# Editing a minibinder against Asp-hemolysin

The target is Asp-hemolysin from the fungus Botrytis, possibly just one domain of it. Its site is a stretch of β-strands with a nonpolar centre and charged residues around the rim.

Target sequence: MPGNQLDGYGDWVVLHIINSMMSAQIEIKNVYLKHGKFHEMGNKDAEVSPATVNTYTIAPNTAKDIPSCGRASALYGTEGNVEVWAEGTKICKLFWSDPYSGNNDFQVQDYKMGPDSPYVVAVGDWNRSGGSLGNVHVEIAKKG

Starting binder, 64 residues: MKEEQLKEIVERFFSLVKRNTESFFEDMKNAKSEEDKKKIEKQFENRIYAAIFMFFFKLYQLFN

Folding the sequences together gives this model.
């Protein structure tokens, strides 16, 4: 009998978004989920809609977790993107791909003019091999 | 405790540099064109810049 465990739950990511700006809040916008689901932190059975995630804000000097995983018994894992906005402008798009099979990927997209941007985006480790992407730290600061 | 915070800031900085350097070499190994290589190099420069900025930014916060 093949294992019919919750295989999709093994394909997961937590976007740990740290707002290191002193006065600007982050707004999560244009949420897109190609595969998988968002869920409550620590409870993969408690699904959170993309529409709900699209309302998220992150106050100055705070952080927020946006977890996602594959759907139970699905062979697609989790893949999607969210946009990070502040002060009425897009800072970047965060793309993740944790497929059921194959290597994981995480990208910061649409981050215009890196050093020339008023914002700084620092990205921590992620697991590039199969399995979960893990907790990906993304820290946003403002130059001045 | 400032000592613990300082250690975390330093460890975070070196972790960022190490992991982004590893990603850079892996991405360059898999690059298929000169255009891809230029994009990978620019991404690496941006990520190292961000690591350096965050290191000093957090040091200033800790001691101010």

The binder's second helix lays A50, F53 and M54 across target V120, A122 and A141, while its first helix forms salt bridges with target D125 and R128. All structures and binding effects here are computed, and none is measured. Each mutant is built on and compared with the baseline, the best design so far.

## R19K+K58H

Problem: What binding outcome do we expect for R19K+K58H relative to the starting design?

Solution: Likely much improved, so this becomes the baseline. Binder K19 keeps the salt bridge to target D125 but drops arginine's hydrogen bond to the target's W126 backbone. Binder H58 meets target E139 with a hydrogen bond in place of a salt bridge. Binder R47 and Y49 also settle against target V123 and M113, respectively. This mutant alone cannot divide the credit between its edits.

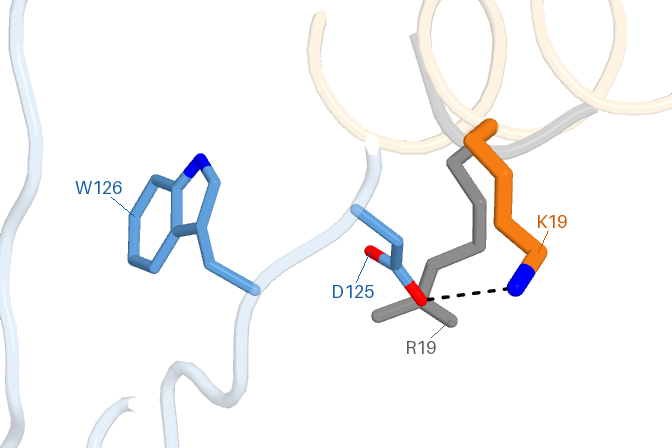
R19K beside target D125 and W126, with the old side chain gray, the new one orange and target residues blue. Only one of the repeated predictions is pictured each time, with dashes for its possible hydrogen bonds; some don't hold up in repeat predictions, and the text doesn't count them.

## K19R

Problem: Is the K19R mutant a tighter or a looser binder than the baseline?

Solution: Predicted looser, so K19 stays. Arginine still pairs with target D125, but binder R47 leaves target V123. Lysine's smaller charged tip may let the helices seat better.

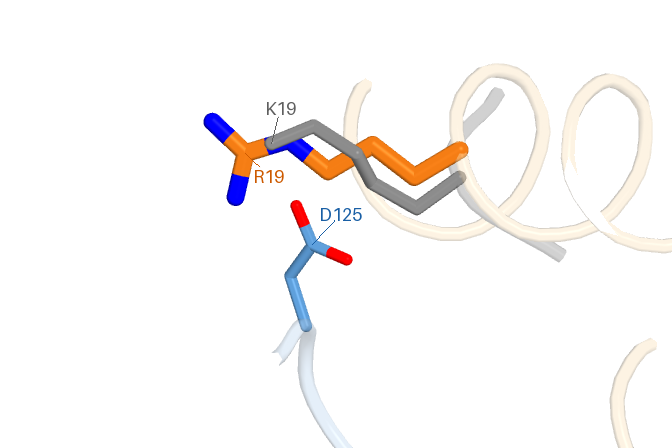
K19R next to target D125.

## S23Q+F53Y

Problem: What happens to binding when the binder carries S23Q+F53Y?

Solution: Predicted binding deteriorates sharply, and neither edit is kept. Binder Q23 only grazes target R128, to which serine donates or accepts a hydrogen bond. Binder Y53 stays against target V120 and K143 and adds a hydrogen bond to the K142 backbone, while binder Y49 loses target M113. Either edit could be responsible.

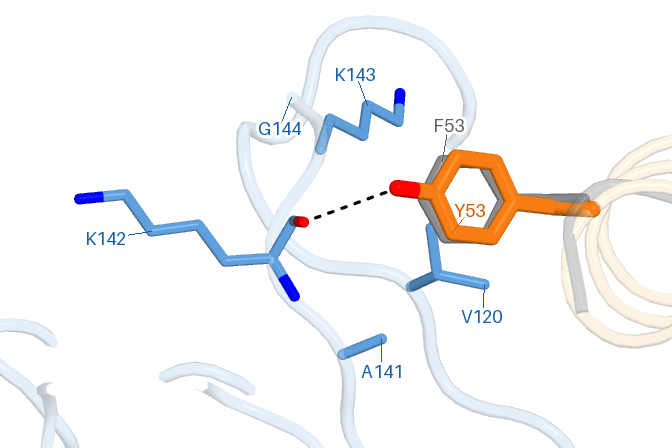
F53Y among target V120, K142 and K143.

## N46Y+Q61R

Problem: Does N46Y+Q61R improve recognition of the target?

Solution: Yes, modelled recognition improves, and both edits join the baseline. Where binder N46 rests only on target M113, tyrosine spans Y111 and M113 and hydrogen-bonds to Y111 and the V121 backbone. Binder Q61 hardly reaches target M22, whereas arginine hydrogen-bonds to the target's N61 and S20 backbone. Longer reach may help at either position.

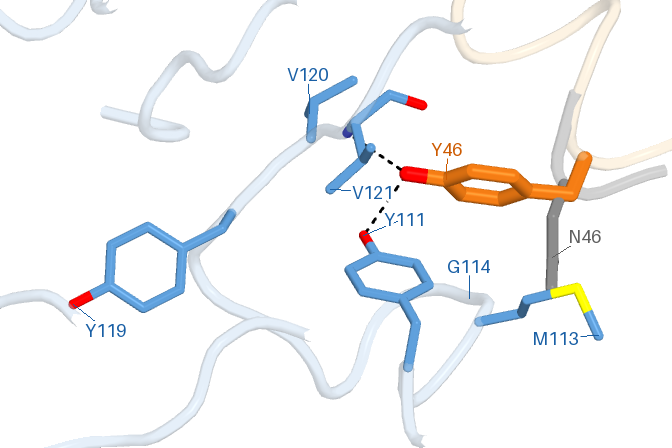
N46Y with target Y111, M113 and V121.

## Y46W

Problem: In short, what is the expected effect of Y46W on binding?

Solution: Expected to have little effect, so Y46 stays. Tryptophan gives up tyrosine's hydrogen bonds but lies against target V108, Y111, M113 and V121. Broader nonpolar contact plausibly offsets the loss.

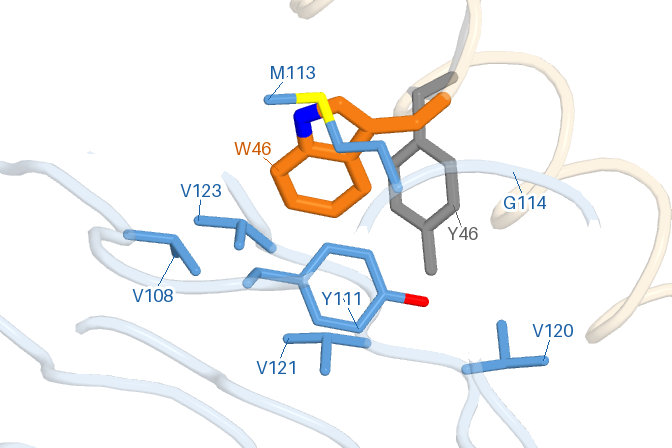
Y46W with target V108, Y111, M113 and V121.

## A50F

Problem: Would you label A50F a gain, a loss or neutral for binding?

Solution: A large predicted loss, so A50 stays. This binder alanine sits directly on target A122, and with phenylalanine the complex has no reliable modelled arrangement. There is probably room for a methyl group here but not a ring.

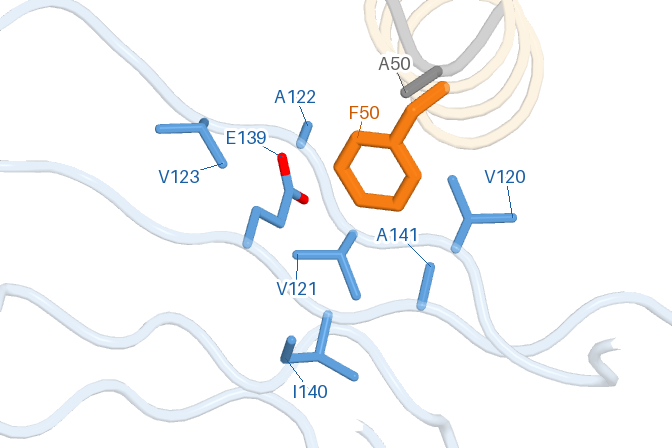
A50F laid onto the baseline's pose, near target V120, A122 and A141.

## A50L+F53Y

Problem: How should we expect A50L+F53Y to bind relative to the baseline?

Solution: Likely much impaired, and both edits are dropped. The baseline rests A50 on target A122 and F53 on target V120 and K143, but the mutant cannot be placed with confidence. Crowding at binder position 50 would fit the A50F result, although F53Y may contribute too.

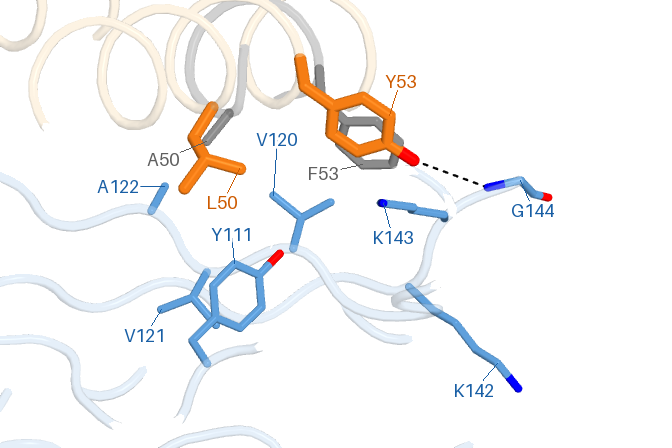
A50L+F53Y near target V120, A122 and K143.

## Y46M+F53Q

Problem: Does Y46M+F53Q make a tighter or a looser binder?

Solution: Predicted far looser, so the baseline stands. How this mutant docks is uncertain. Methionine cannot reproduce binder Y46's hydrogen bonds to target Y111 and V121, and glutamine puts a polar amide where binder F53 covers target V120. Since Y46W tolerates losing those bonds, F53Q is the likelier cause, though it is not tested alone.

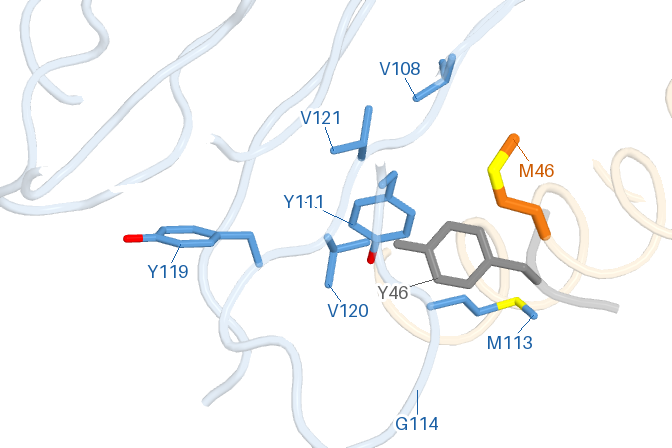
Y46M near target Y111, M113 and V121.

## F57L

Problem: What becomes of binding with F57L?

Solution: Predicted binding improves, and L57 enters the baseline. Binder F57 presses on target S20 and A141, which leucine only brushes. Meanwhile binder N20 gains a hydrogen bond to the target's V123 backbone, and binder R61 settles on target M22. Trimming the ring may let other parts of the binder approach more closely.

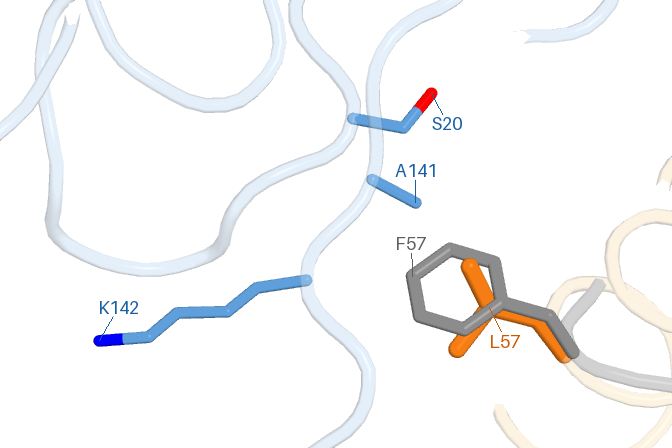
F57L beside target S20, A141 and K142.

## R12Y

Problem: Does R12Y confer better recognition of the target?

Solution: Yes, computed recognition improves, and Y12 is carried forward. Binder R12 scarcely meets target E139 despite their opposite charges, whereas tyrosine hydrogen-bonds to it. The rigid ring may present its donor more steadily, apparently outweighing the loss of binder S23's hydrogen bond to target R128.

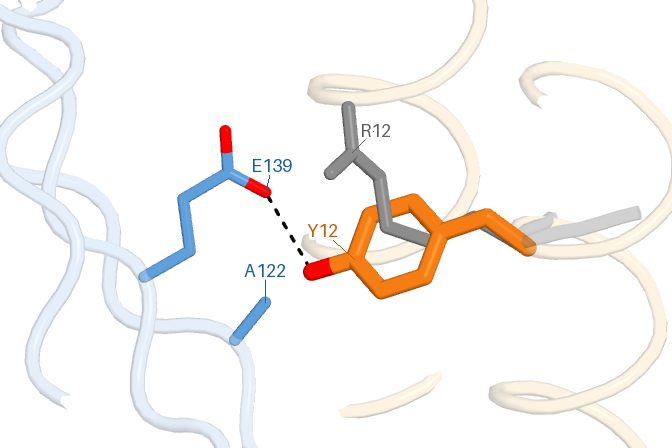
R12Y with target A122 and E139.

## L16Q

Problem: Briefly, what effect should L16Q have on binding?

Solution: Expected to diminish binding greatly, so L16 stays. Leucine only skims target A122, V123 and G124. Glutamine hydrogen-bonds to the V123 backbone, but binder N20 loses its own bond there and binder Y12 loses target E139. The new amide may displace better-placed partners, or leucine may support the binder's fold.

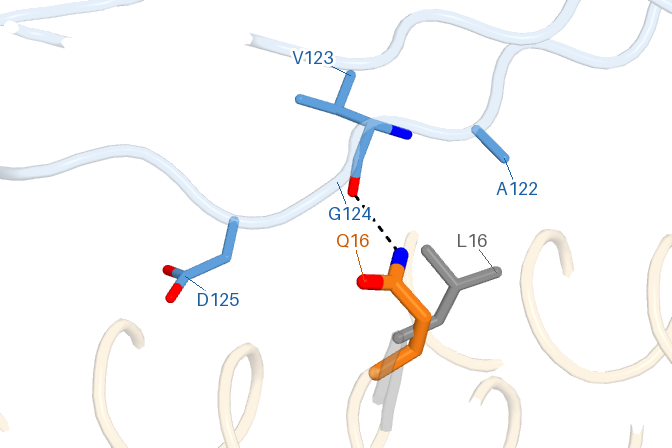
L16Q alongside target A122, V123 and G124.

## N20L+H58K

Problem: Is N20L+H58K a gain, a loss or neutral for binding?

Solution: A large predicted loss, and neither edit is kept. Binder L20 cannot make asparagine's hydrogen bond to the target's V123 backbone. Binder K58 forms a salt bridge with target E139 in place of histidine's hydrogen bond, and binder Y12 loses that partner.

Binder K19 also loses its bridge to target D125. Around target R128, binder E26 lets go, S23 regains its hydrogen bond, and R47, now against target W126, brings a like charge close. These scattered changes suggest a shifted interface, which either edit might cause.

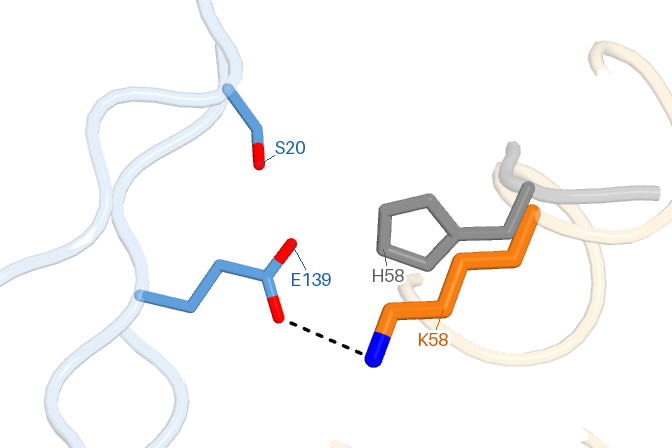
H58K with target S20 and E139.

## Y46L+Y49E

Problem: What binding outcome would you report for Y46L+Y49E?

Solution: Predicted to be comparable to the baseline, which stays. Binder L46 keeps contact with target Y111, trading M113 and tyrosine's hydrogen bonds for G114 and P115. Binder Y49 lies on target V120, whereas glutamate just grazes P115. This edge seems adaptable, though the edits could be cancelling out.

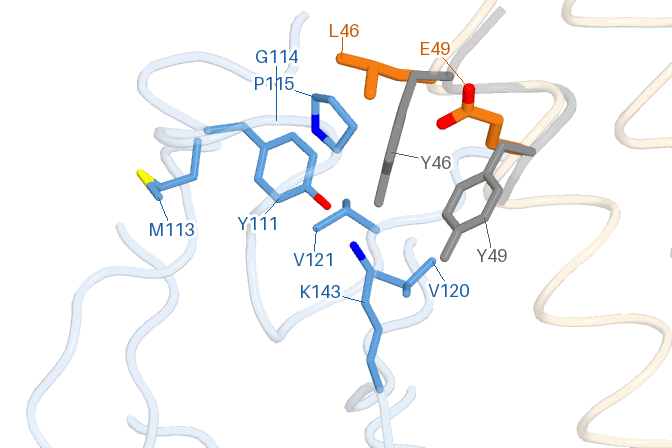
Y46L+Y49E near target Y111, G114, P115 and V120.

## Y12D+E26Q

Problem: Is Y12D+E26Q tighter or looser than the baseline?

Solution: Predicted much looser, so both edits are dropped. Binder Y12's hydrogen bond to target E139 and binder E26's contact with target R128 vanish, and neither replacement finds a lasting partner, although binder S23 bonds to R128 again. Charge may explain it: aspartate could repel E139, and glutamine removes a negative charge near R128.

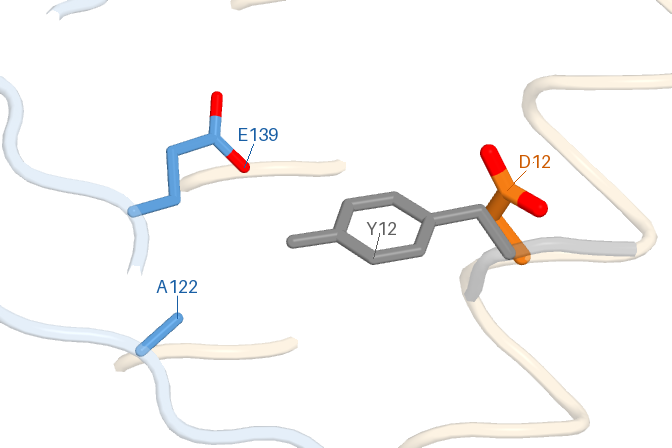
Y12D near target A122 and E139.

## Q43S

Problem: What happens to binding when the binder carries Q43S?

Solution: Modelled binding deteriorates, so Q43 stays. Both side chains make only glancing contact with target M113, and binder R47 even gains contact with target V108. The contacts do not explain this result, but serine's lower helix propensity might.

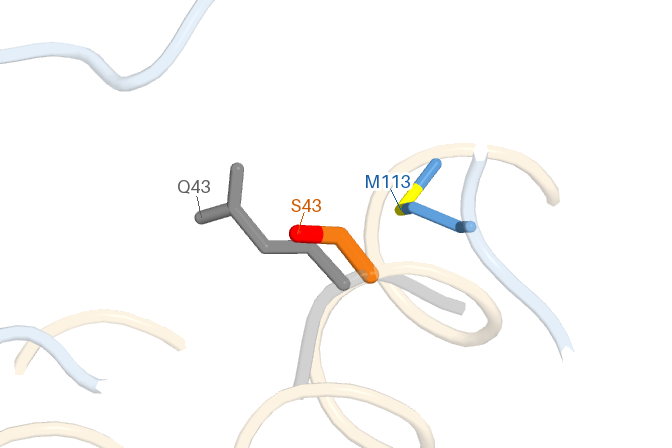
Q43S beside target M113.

## K19R on the current baseline

Problem: With different surroundings, does K19R improve recognition?

Solution: No, predicted recognition worsens greatly, and K19 stays. Arginine lies along target G124, D125 and W126 without lysine's salt bridge and approaches the positive R128. Binder E22 nears the negative target D125, and binder R47 again leaves target V123. Repulsion and the missing bridge may explain the larger penalty this time.

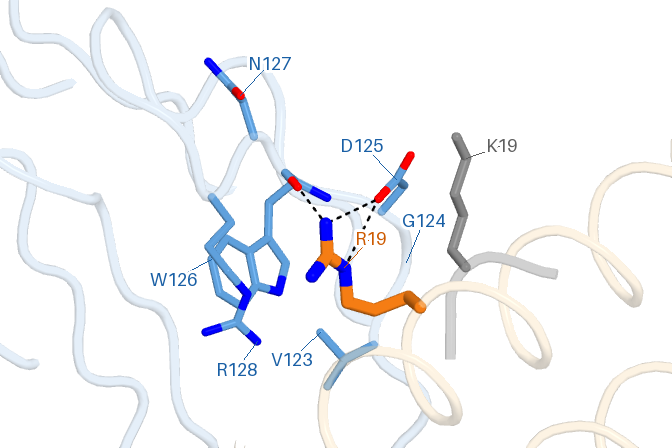
K19R with target G124, D125, W126 and R128.

## What the target wants from a binder

The best design carries R12Y+R19K+N46Y+F57L+K58H+Q61R. It is predicted to bind far better than the start, with a confidently modelled interface.

Final binder: MKEEQLKEIVEYFFSLVKKNTESFFEDMKNAKSEEDKKKIEKQFEYRIYAAIFMFFLHLYRLFN

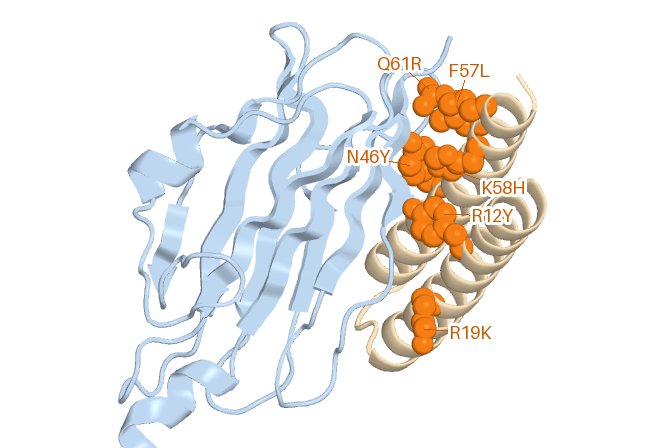
The whole final complex, with the target pale blue, the binder pale orange and side chains that differ from the start as orange spheres.

The predictions favor a nonpolar centre over target V120, A122 and A141, formed by the binder's small A50, aromatic F53 and M54, which is never varied. Beside it, they prefer leucine to phenylalanine at binder position 57. Position 46 appears to suit a sizeable hydrophobic side chain against target Y111, with hydrogen bonds optional.

Around the rim, they favor well-placed polar groups: binder Y12 and H58 at target E139, binder K19 at target D125, binder N20 and R61 at the target's V123 and S20 backbones, and the binder's acidic E26 and D27 at target R128. Of these, only Y12 and K19 are supported by single edits.

They disfavor bulk at binder position 50, arginine at 19, glutamine at 16 and serine at 43, and they suggest keeping like charges apart. A new hydrogen bond or salt bridge is worth judging by what happens to the rest of the interface, since several mutants gain one and are still predicted to bind far worse.